# Mutational analysis of a nanobody against a Bacteroidota Aha1-like protein

The surface covered by the nanobody consisted of several β-strands bordered by loops and helical segments, with aromatic and aliphatic side chains lying among polar and charged ones. It belonged to an Activator of Hsp90 ATPase homologue 1/2-like C-terminal domain-containing protein from Bacteroidota. All structures were modelled, and every binding outcome was predicted from those models rather than measured.

Target sequence: MATNISKITINATVQKVWDVLTKPEFVKLWQFGSELQTTWKVNSDIKFITEWEGQTFKQWGKVLEMRQNELIKYSLFAPRPDLEDKPENYFVMNYVLTNNNGKTKLEIIQEDNRPNAIQEEEQGEENPILKSLKEIAETN

Starting nanobody: QLQLVESGGGLVQAGGSMRLSCAASRNVILNYVGWHRQAPGKQRELVAKIDFGDTEYADSVKGRFTISRDNTKNTVYLQMNSLKVEDTAVYYCAAIDENFNAKYWGQGTQVTVSS

The two are predicted to dock like this:
Amino acid sequence: MATNISKITINATVQKVWDVLTKPEFVKLWQFGSELQTTWKVNSDIKFITEWEGQTFKQWGKVLEMRQNELIKYSLFAPRPDLEDKPENYFVMNYVLTNNNGKTKLEIIQEDNRPNAIQEEEQGEENPILKSLKEIAETN
Amino acid sequence: QLQLVESGGGLVQAGGSMRLSCAASRNVILNYVGWHRQAPGKQRELVAKIDFGDTEYADSVKGRFTISRDNTKNTVYLQMNSLKVEDTAVYYCAAIDENFNAKYWGQGTQVTVSS
Repeated sequence: MATNISKITINATVQKVWDVLTKPEFVKLWQFGSELQTTWKVNSDIKFITEWEGQTFKQWGKVLEMRQNELIKYSLFAPRPDLEDKPENYFVMNYVLTNNNGKTKLEIIQEDNRPNAIQEEEQGEENPILKSLKEIAETN
Repeated sequence: QLQLVESGGGLVQAGGSMRLSCAASRNVILNYVGWHRQAPGKQRELVAKIDFGDTEYADSVKGRFTISRDNTKNTVYLQMNSLKVEDTAVYYCAAIDENFNAKYWGQGTQVTVSS
């Protein structure tokens, strides 16, 4: 079991960061081409679809909890040949937003319960995906 | 940050064999791994891939090349047999990290097949 945490401070409101995390047009920008498909209703499906070099890559799960401008929580299966599509092989993704004097503190928490889960050090803006997320939120 | 490092390239006579390796810099399971090549003056092309356990090969290399991987070493291999001058190219490994489907390319390794 691993709990992998990323933290960034974004010079934008929690509502703006929420929109960047939840609207497909923004997700496509900060995830470098991923198409988000979901209604964001609890228990509905969530899918991420990426096209790269003529190939299609998909990840999928269920929306677990939504608290407007505070929390996004969903399960996510990232397919692998050695893993069956079973609940124990899903990530649980948590996006926690906190208003900090008109700015947003964003924590991304990946709960990884898979066999041989890798515990990573805490990440921030040095991660290119997180840097892009921050830049998109601050300029749109 | 994930890095991919190719090795095993060099000069080989036509009809010979060579094995390329691509090692990942951290202990992560990659959902997609592939070998691409770019010959002088040509576009980069897919050579072989492992995509969710399924292997696929370009028609030009079927029966001659074999892609494999060893997840315990985070390494992908390309075994190249019956090499032809036309196989001369820079060979790149490519992978998709499961986190956000982040995409990575290696720096490339030169394979030169002499007649």

Numbering runs sequentially along each chain, without an antibody scheme, and residues belong to the nanobody unless assigned to the target. Each mutant was made from, and compared with, the best design so far, called the template.

## K49→V + E98→S + K103→R

The mutant K49→V + E98→S + K103→R was predicted to bind more weakly than the starting design. In the template, K49 of CDR2 hydrogen-bonded to target Q55, while in CDR3, E98 formed a salt bridge with target R114 and K103 bonded to the backbone of target F32. The mutant could not be placed reliably, but valine cannot make that hydrogen bond, nor serine that salt bridge.

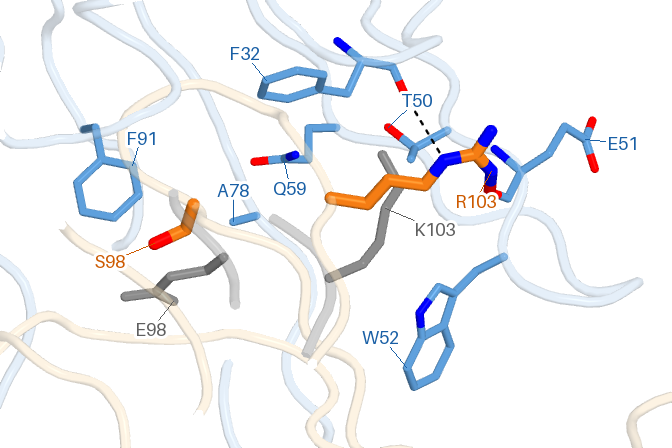
K103→R and E98→S, with old side chains in gray, new ones in orange, and target residues including F32, W52 and Q59 in blue. Dashes in these pictures mark polar contacts in a single prediction; the discussion ignores those that don't recur across predictions.

## K103→R

Alone, K103→R was strongly disfavored by the calculation. Lysine had lain against target W52 while reaching the backbone of target F32. Arginine kept the charge but yielded no dependable complex, so its broader tip may have fitted poorly in this template.

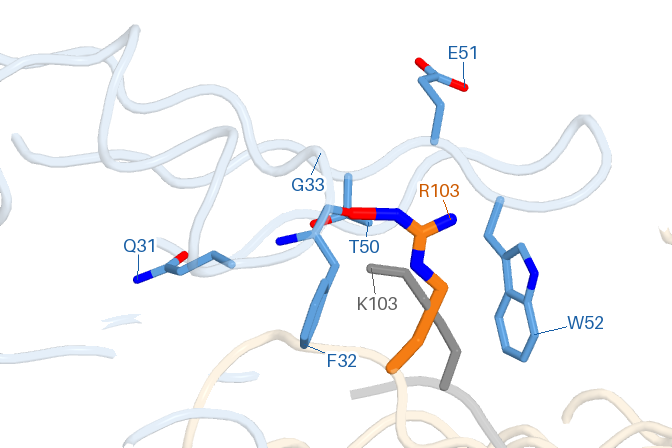
K103→R beside target F32, T50, E51 and W52.

## N27→L + A94→I + N101→V

Predicted binding was greatly reduced by N27→L + A94→I + N101→V. N27 in CDR1 had touched target I118, and in CDR3, A94 had met target W52 and N101 had hydrogen-bonded to target T50 and Q59. Lost bonds or crowding by isoleucine could have contributed, although the new geometry was uncertain.

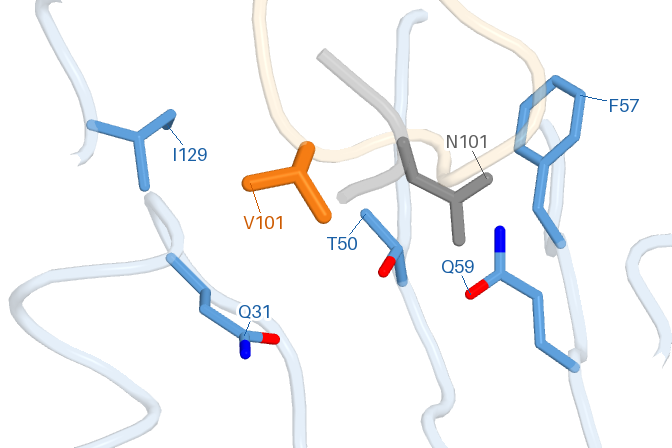
N101→V near target T50, F57 and Q59.

## F52→I + Y104→E

The pair F52→I + Y104→E was predicted to bind much more weakly. F52 in CDR2 had rested on target P79, whereas Y104 in CDR3 had only grazed target W52. Aromatic rings pack well against proline, but without a credible pose neither mutation could be singled out.

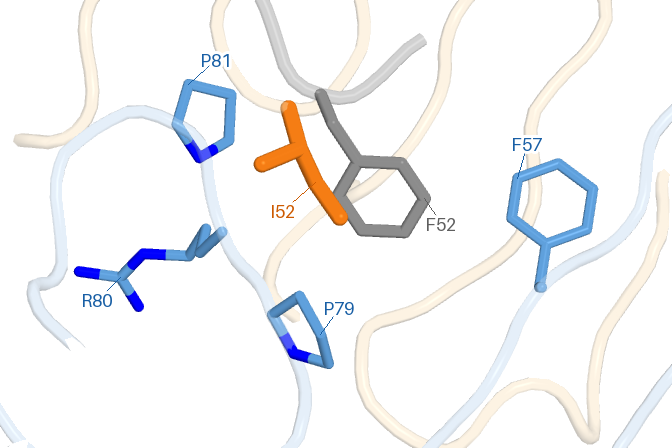
F52→I beside target F57, P79, R80 and P81.

## F52→Y + I96→L

The calculation strongly disfavored F52→Y + I96→L. One mutation added a hydroxyl to the ring contacting target P79, and the other rebranched a CDR3 side chain lying on target W52 and F57. No reliable pose emerged, and the old contacts did not explain so large a loss.

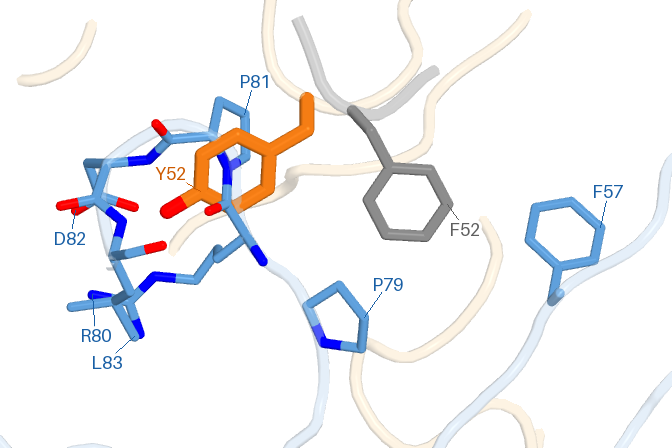
F52→Y, overlaid on the template's pose, near target P79, R80 and P81.

## R26→L + F100→S

With R26→L + F100→S, predicted binding was sharply reduced. R26 in CDR1 had formed a salt bridge with target E120, and F100 in CDR3 had nestled against target W30, Q31 and I129. Removing both a charge and a large hydrophobic surface plausibly explained why no convincing complex was found.

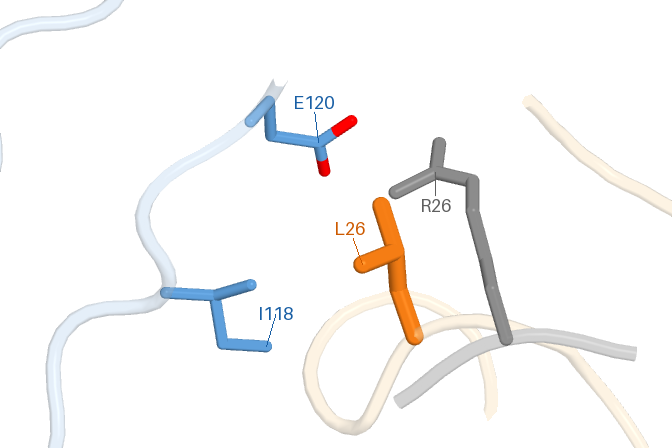
R26→L, overlaid on the template's pose, near target I118 and E120.

## A95→K + I96→N + K103→L

The CDR3 mutant A95→K + I96→N + K103→L was predicted to bind far more weakly. All three original residues had bordered target W52, A95 only marginally. The new contacts were unresolved, but polar groups at 95 and 96 probably suited this aromatic patch poorly, and leucine could not replace the hydrogen bond of K103.

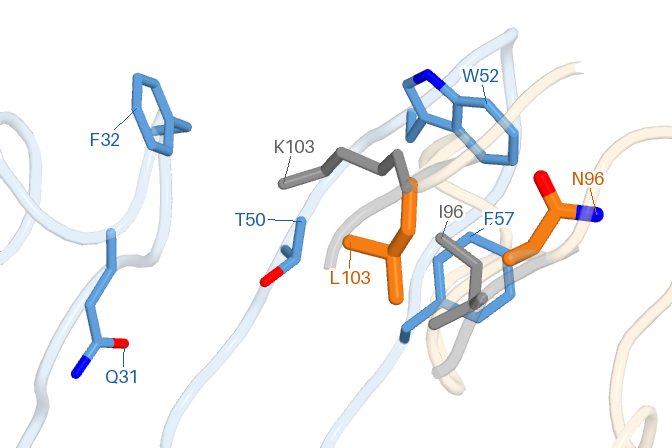
K103→L and I96→N, overlaid on the template's pose, near target F32, W52 and F57.

## N101→F

The single mutation N101→F improved predicted binding. Asparagine had hydrogen-bonded to target T50 and Q59, whereas phenylalanine spread across target strand residues F48, I49, T50, F57, K58 and Q59. Broad packing apparently outweighed the lost bonds, and the valine tried earlier may have been too small to provide it. Nearby, F100 gained contact with target M93, and K103 bonded to target T50. This mutant became the template.

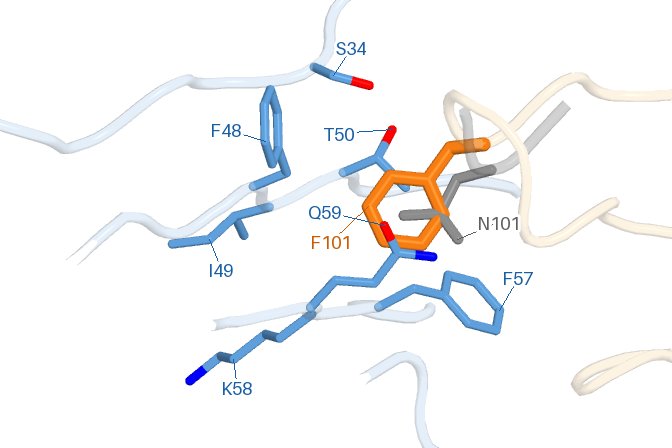
N101→F among target F48, T50, F57 and Q59.

## N27→W + A95→Y + K103→F

The combination N27→W + A95→Y + K103→F was heavily disfavored by the calculation. N27 and A95 had only brushed target I118 and W52, respectively, while K103 had bonded to target T50. The rings may have been too bulky, and phenylalanine could not keep that bond, but the model was too uncertain to separate these causes.

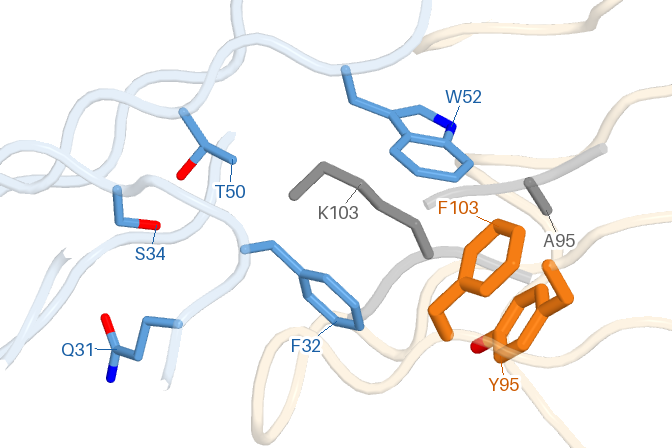
K103→F and A95→Y near target F32, T50 and W52.

## L30→N

Predicted binding was essentially unchanged by L30→N. This CDR1 leucine had no persistent partner, and asparagine merely skimmed target P81, consistent with a peripheral position. The mutation was not retained.

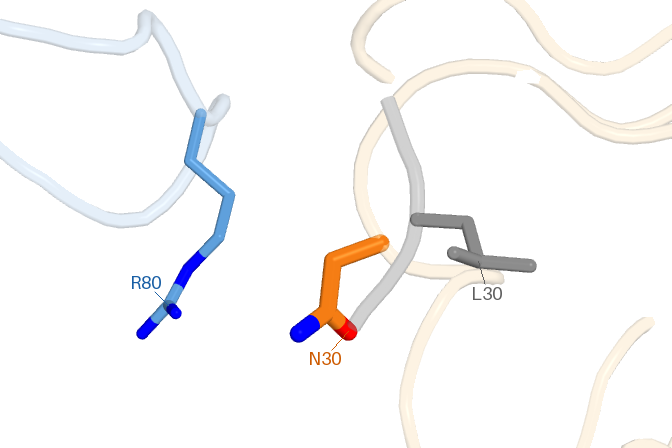
L30→N beside target R80.

## D51→W + I96→L + K103→R

The mutant D51→W + I96→L + K103→R was predicted to bind more tightly and became the template. In CDR2, D51 had scarcely reached target Q55, but tryptophan covered target Q55 and F57. L96 preserved the packing on target W52 and F57. R103 kept the bond to target T50 and added bonds to the backbone of target F32 and E51, as arginine's multiple donor groups allow.

Because K103→R alone had been strongly disfavored in the starting design, its effect seemed to depend on its surroundings, perhaps F101, W51 or L96. No single mutation could be credited with the gain.

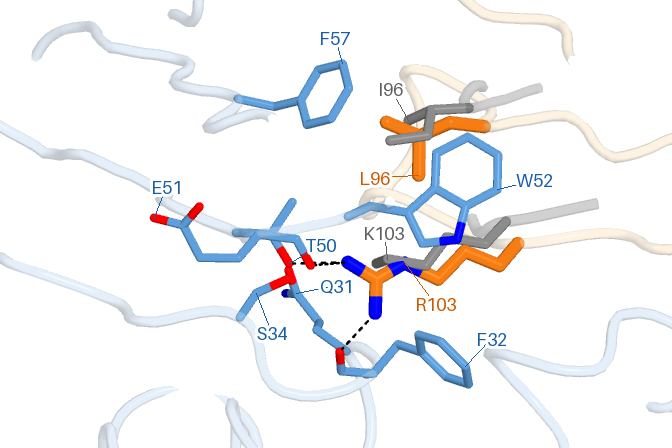
K103→R and I96→L among target F32, T50, E51, W52 and F57.

## L30→N + Y32→A + D97→A

Predicted binding was reduced by L30→N + Y32→A + D97→A. Y32 in CDR1 had contacted target W52 and F57, of which alanine kept only the former. N30 reached target R80, and position 97 in CDR3 had no lasting contact before or after. The nanobody shifted, probably at a cost, since W51 parted from target Q55, F52 left target P79, and E98 lost its backbone hydrogen bond to target Q59.

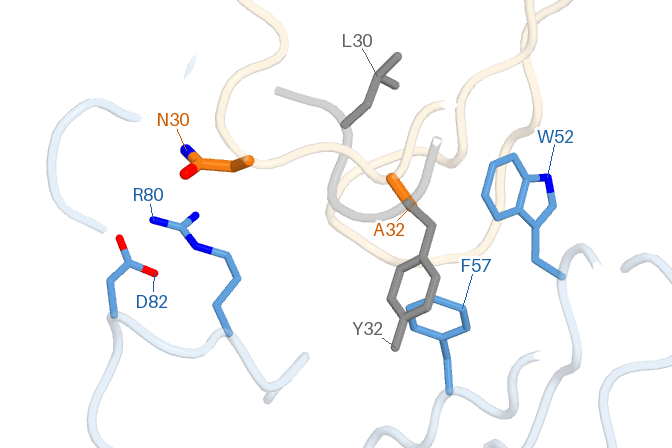
Y32→A and L30→N with target W52, F57, R80 and D82.

## Y32→A

By itself, Y32→A gave a nanobody predicted to bind much more weakly. Position 32 again lost target F57, and the pose shifted with the same losses at W51, F52 and E98. In this template, the tyrosine ring seemed to help hold the nanobody's orientation.

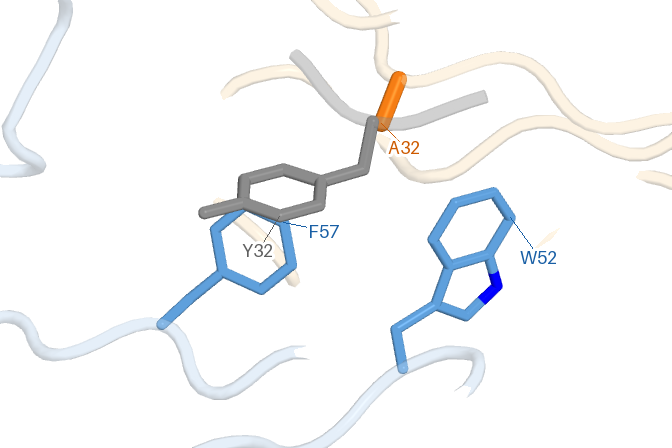
Y32→A beside target W52 and F57.

## N31→D

The mutation N31→D left predicted binding about the same and was not carried forward. Faint contacts between this CDR1 residue and target P79 and R80 disappeared. Changes elsewhere may have balanced out: Y32 gained a hydrogen bond to target Q55, for example, while R26 lost its salt bridge to target E120.

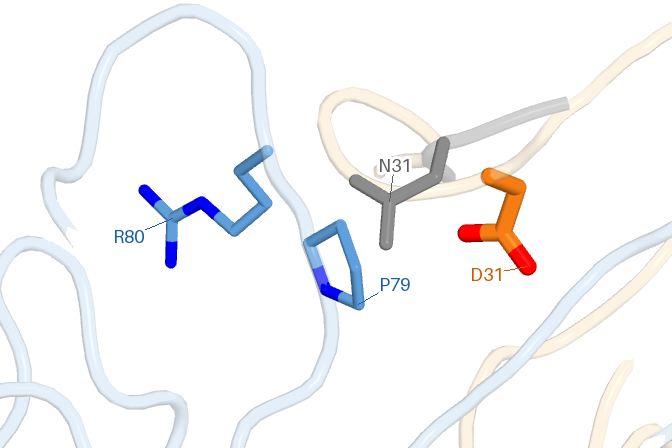
N31→D near target P79 and R80.

## Y32→A + D97→A

The calculation favored Y32→A + D97→A, which became the template. This time A32 retained both of tyrosine's partners, target W52 and F57, and L96 gained contact with target T50.

Comparison with Y32→A alone attributed the reversal to D97→A, although neither residue at 97 engaged the target steadily. The effect was presumably indirect, perhaps through the conformation of CDR3. The same pair had been disfavored when accompanied by L30→N, so that once-neutral mutation also depended on context.

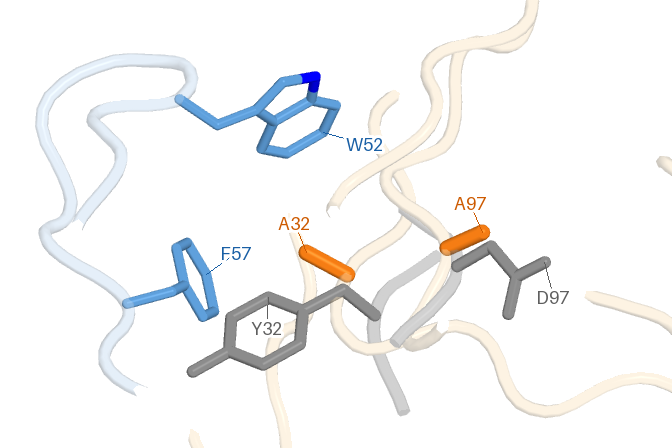
Y32→A and D97→A with target W52 and F57.

## G34→E + L96→Y + F100→L

Predicted binding was greatly reduced by G34→E + L96→Y + F100→L. G34 in CDR1 had lain at the edge of target W52, L96 against target T50, W52 and F57, and F100 in a largely hydrophobic patch including target W30, M93 and I129. Larger residues at 34 and 96 may have crowded target W52, though no trustworthy structure was available to show it.

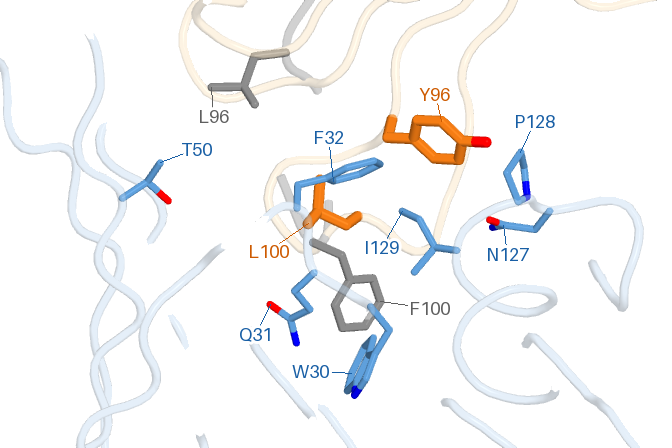
F100→L and L96→Y near target W30, Q31, T50 and I129.

## R26→K + G34→P + F100→P

The mutant R26→K + G34→P + F100→P was predicted to bind far more weakly. Lysine conserved the charge that had paired with target E120, but proline could hardly reproduce the extensive packing of F100. Either proline might also have distorted the backbone, and the binding orientation remained undefined.

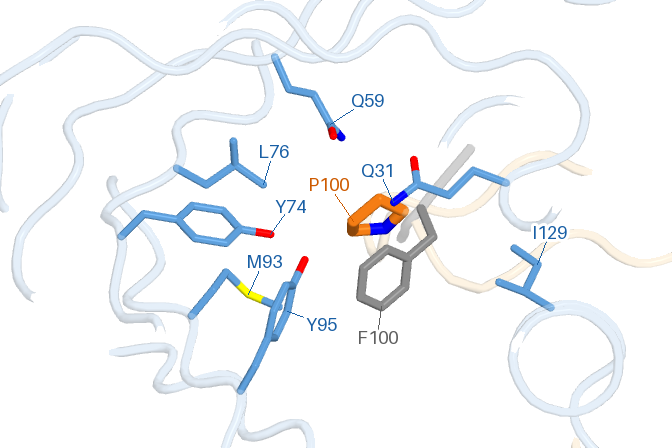
F100→P among target Q31, M93, Y95 and I129.

## F100→L

With F100→L alone, predicted binding was roughly unchanged, and the template was kept. Leucine lost target W30 and Y95 but still packed against target M93, I108 and I129, and it formed a backbone hydrogen bond with target Q31. An aliphatic residue thus appeared sufficient, which pointed to G34→E, L96→Y or their combination with it as the source of the earlier loss.

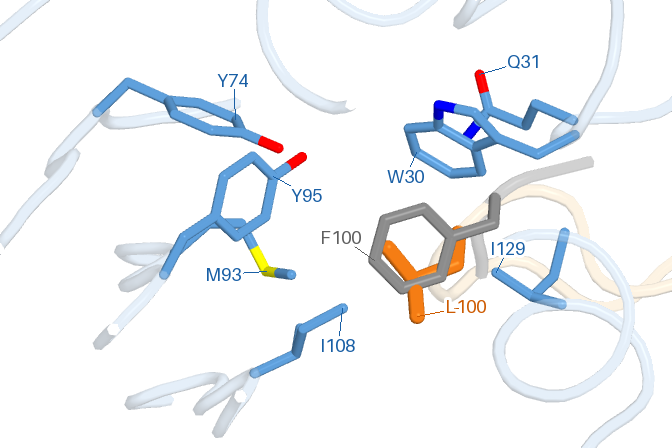
F100→L among target W30, M93, Y95, I108 and I129.

## Y32→A + D51→W + I96→L + D97→A + N101→F + K103→R

The best design carried these six mutations and was predicted, with a confidently modelled interface, to bind far more tightly than the starting nanobody.

Final sequence: QLQLVESGGGLVQAGGSMRLSCAASRNVILNAVGWHRQAPGKQRELVAKIWFGDTEYADSVKGRFTISRDNTKNTVYLQMNSLKVEDTAVYYCAALAENFFARYWGQGTQVTVSS

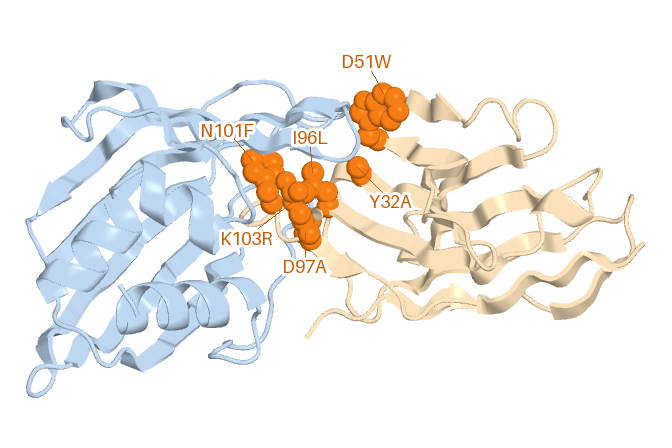
The final complex, with the target in pale blue, the nanobody in pale orange and the mutated side chains as orange spheres.

Against this target, the predictions favored an interface led by a hydrophobic CDR3: an aromatic ring at 101 across the target's strands, phenylalanine or leucine at 100 against target M93 and I129, and a medium aliphatic residue at 96 on target W52 and F57. Tryptophan at 51 and a hydrogen-bonding arginine at 103 were favored as a set with L96, once F101 was present. Alanine at 32 was favored only with alanine at 97 and with L30 retained. R26 and E98 kept salt bridges to target E120 and R114, although neither was tested alone.

The calculation disfavored combinations that placed bulky or charged residues at 34, 94 or 95 beside target W52, put serine or proline at 100, replaced F52, or removed the hydrogen-bond donor at 103. Those mutations were always accompanied by others, so each remained a likely liability rather than an established cause.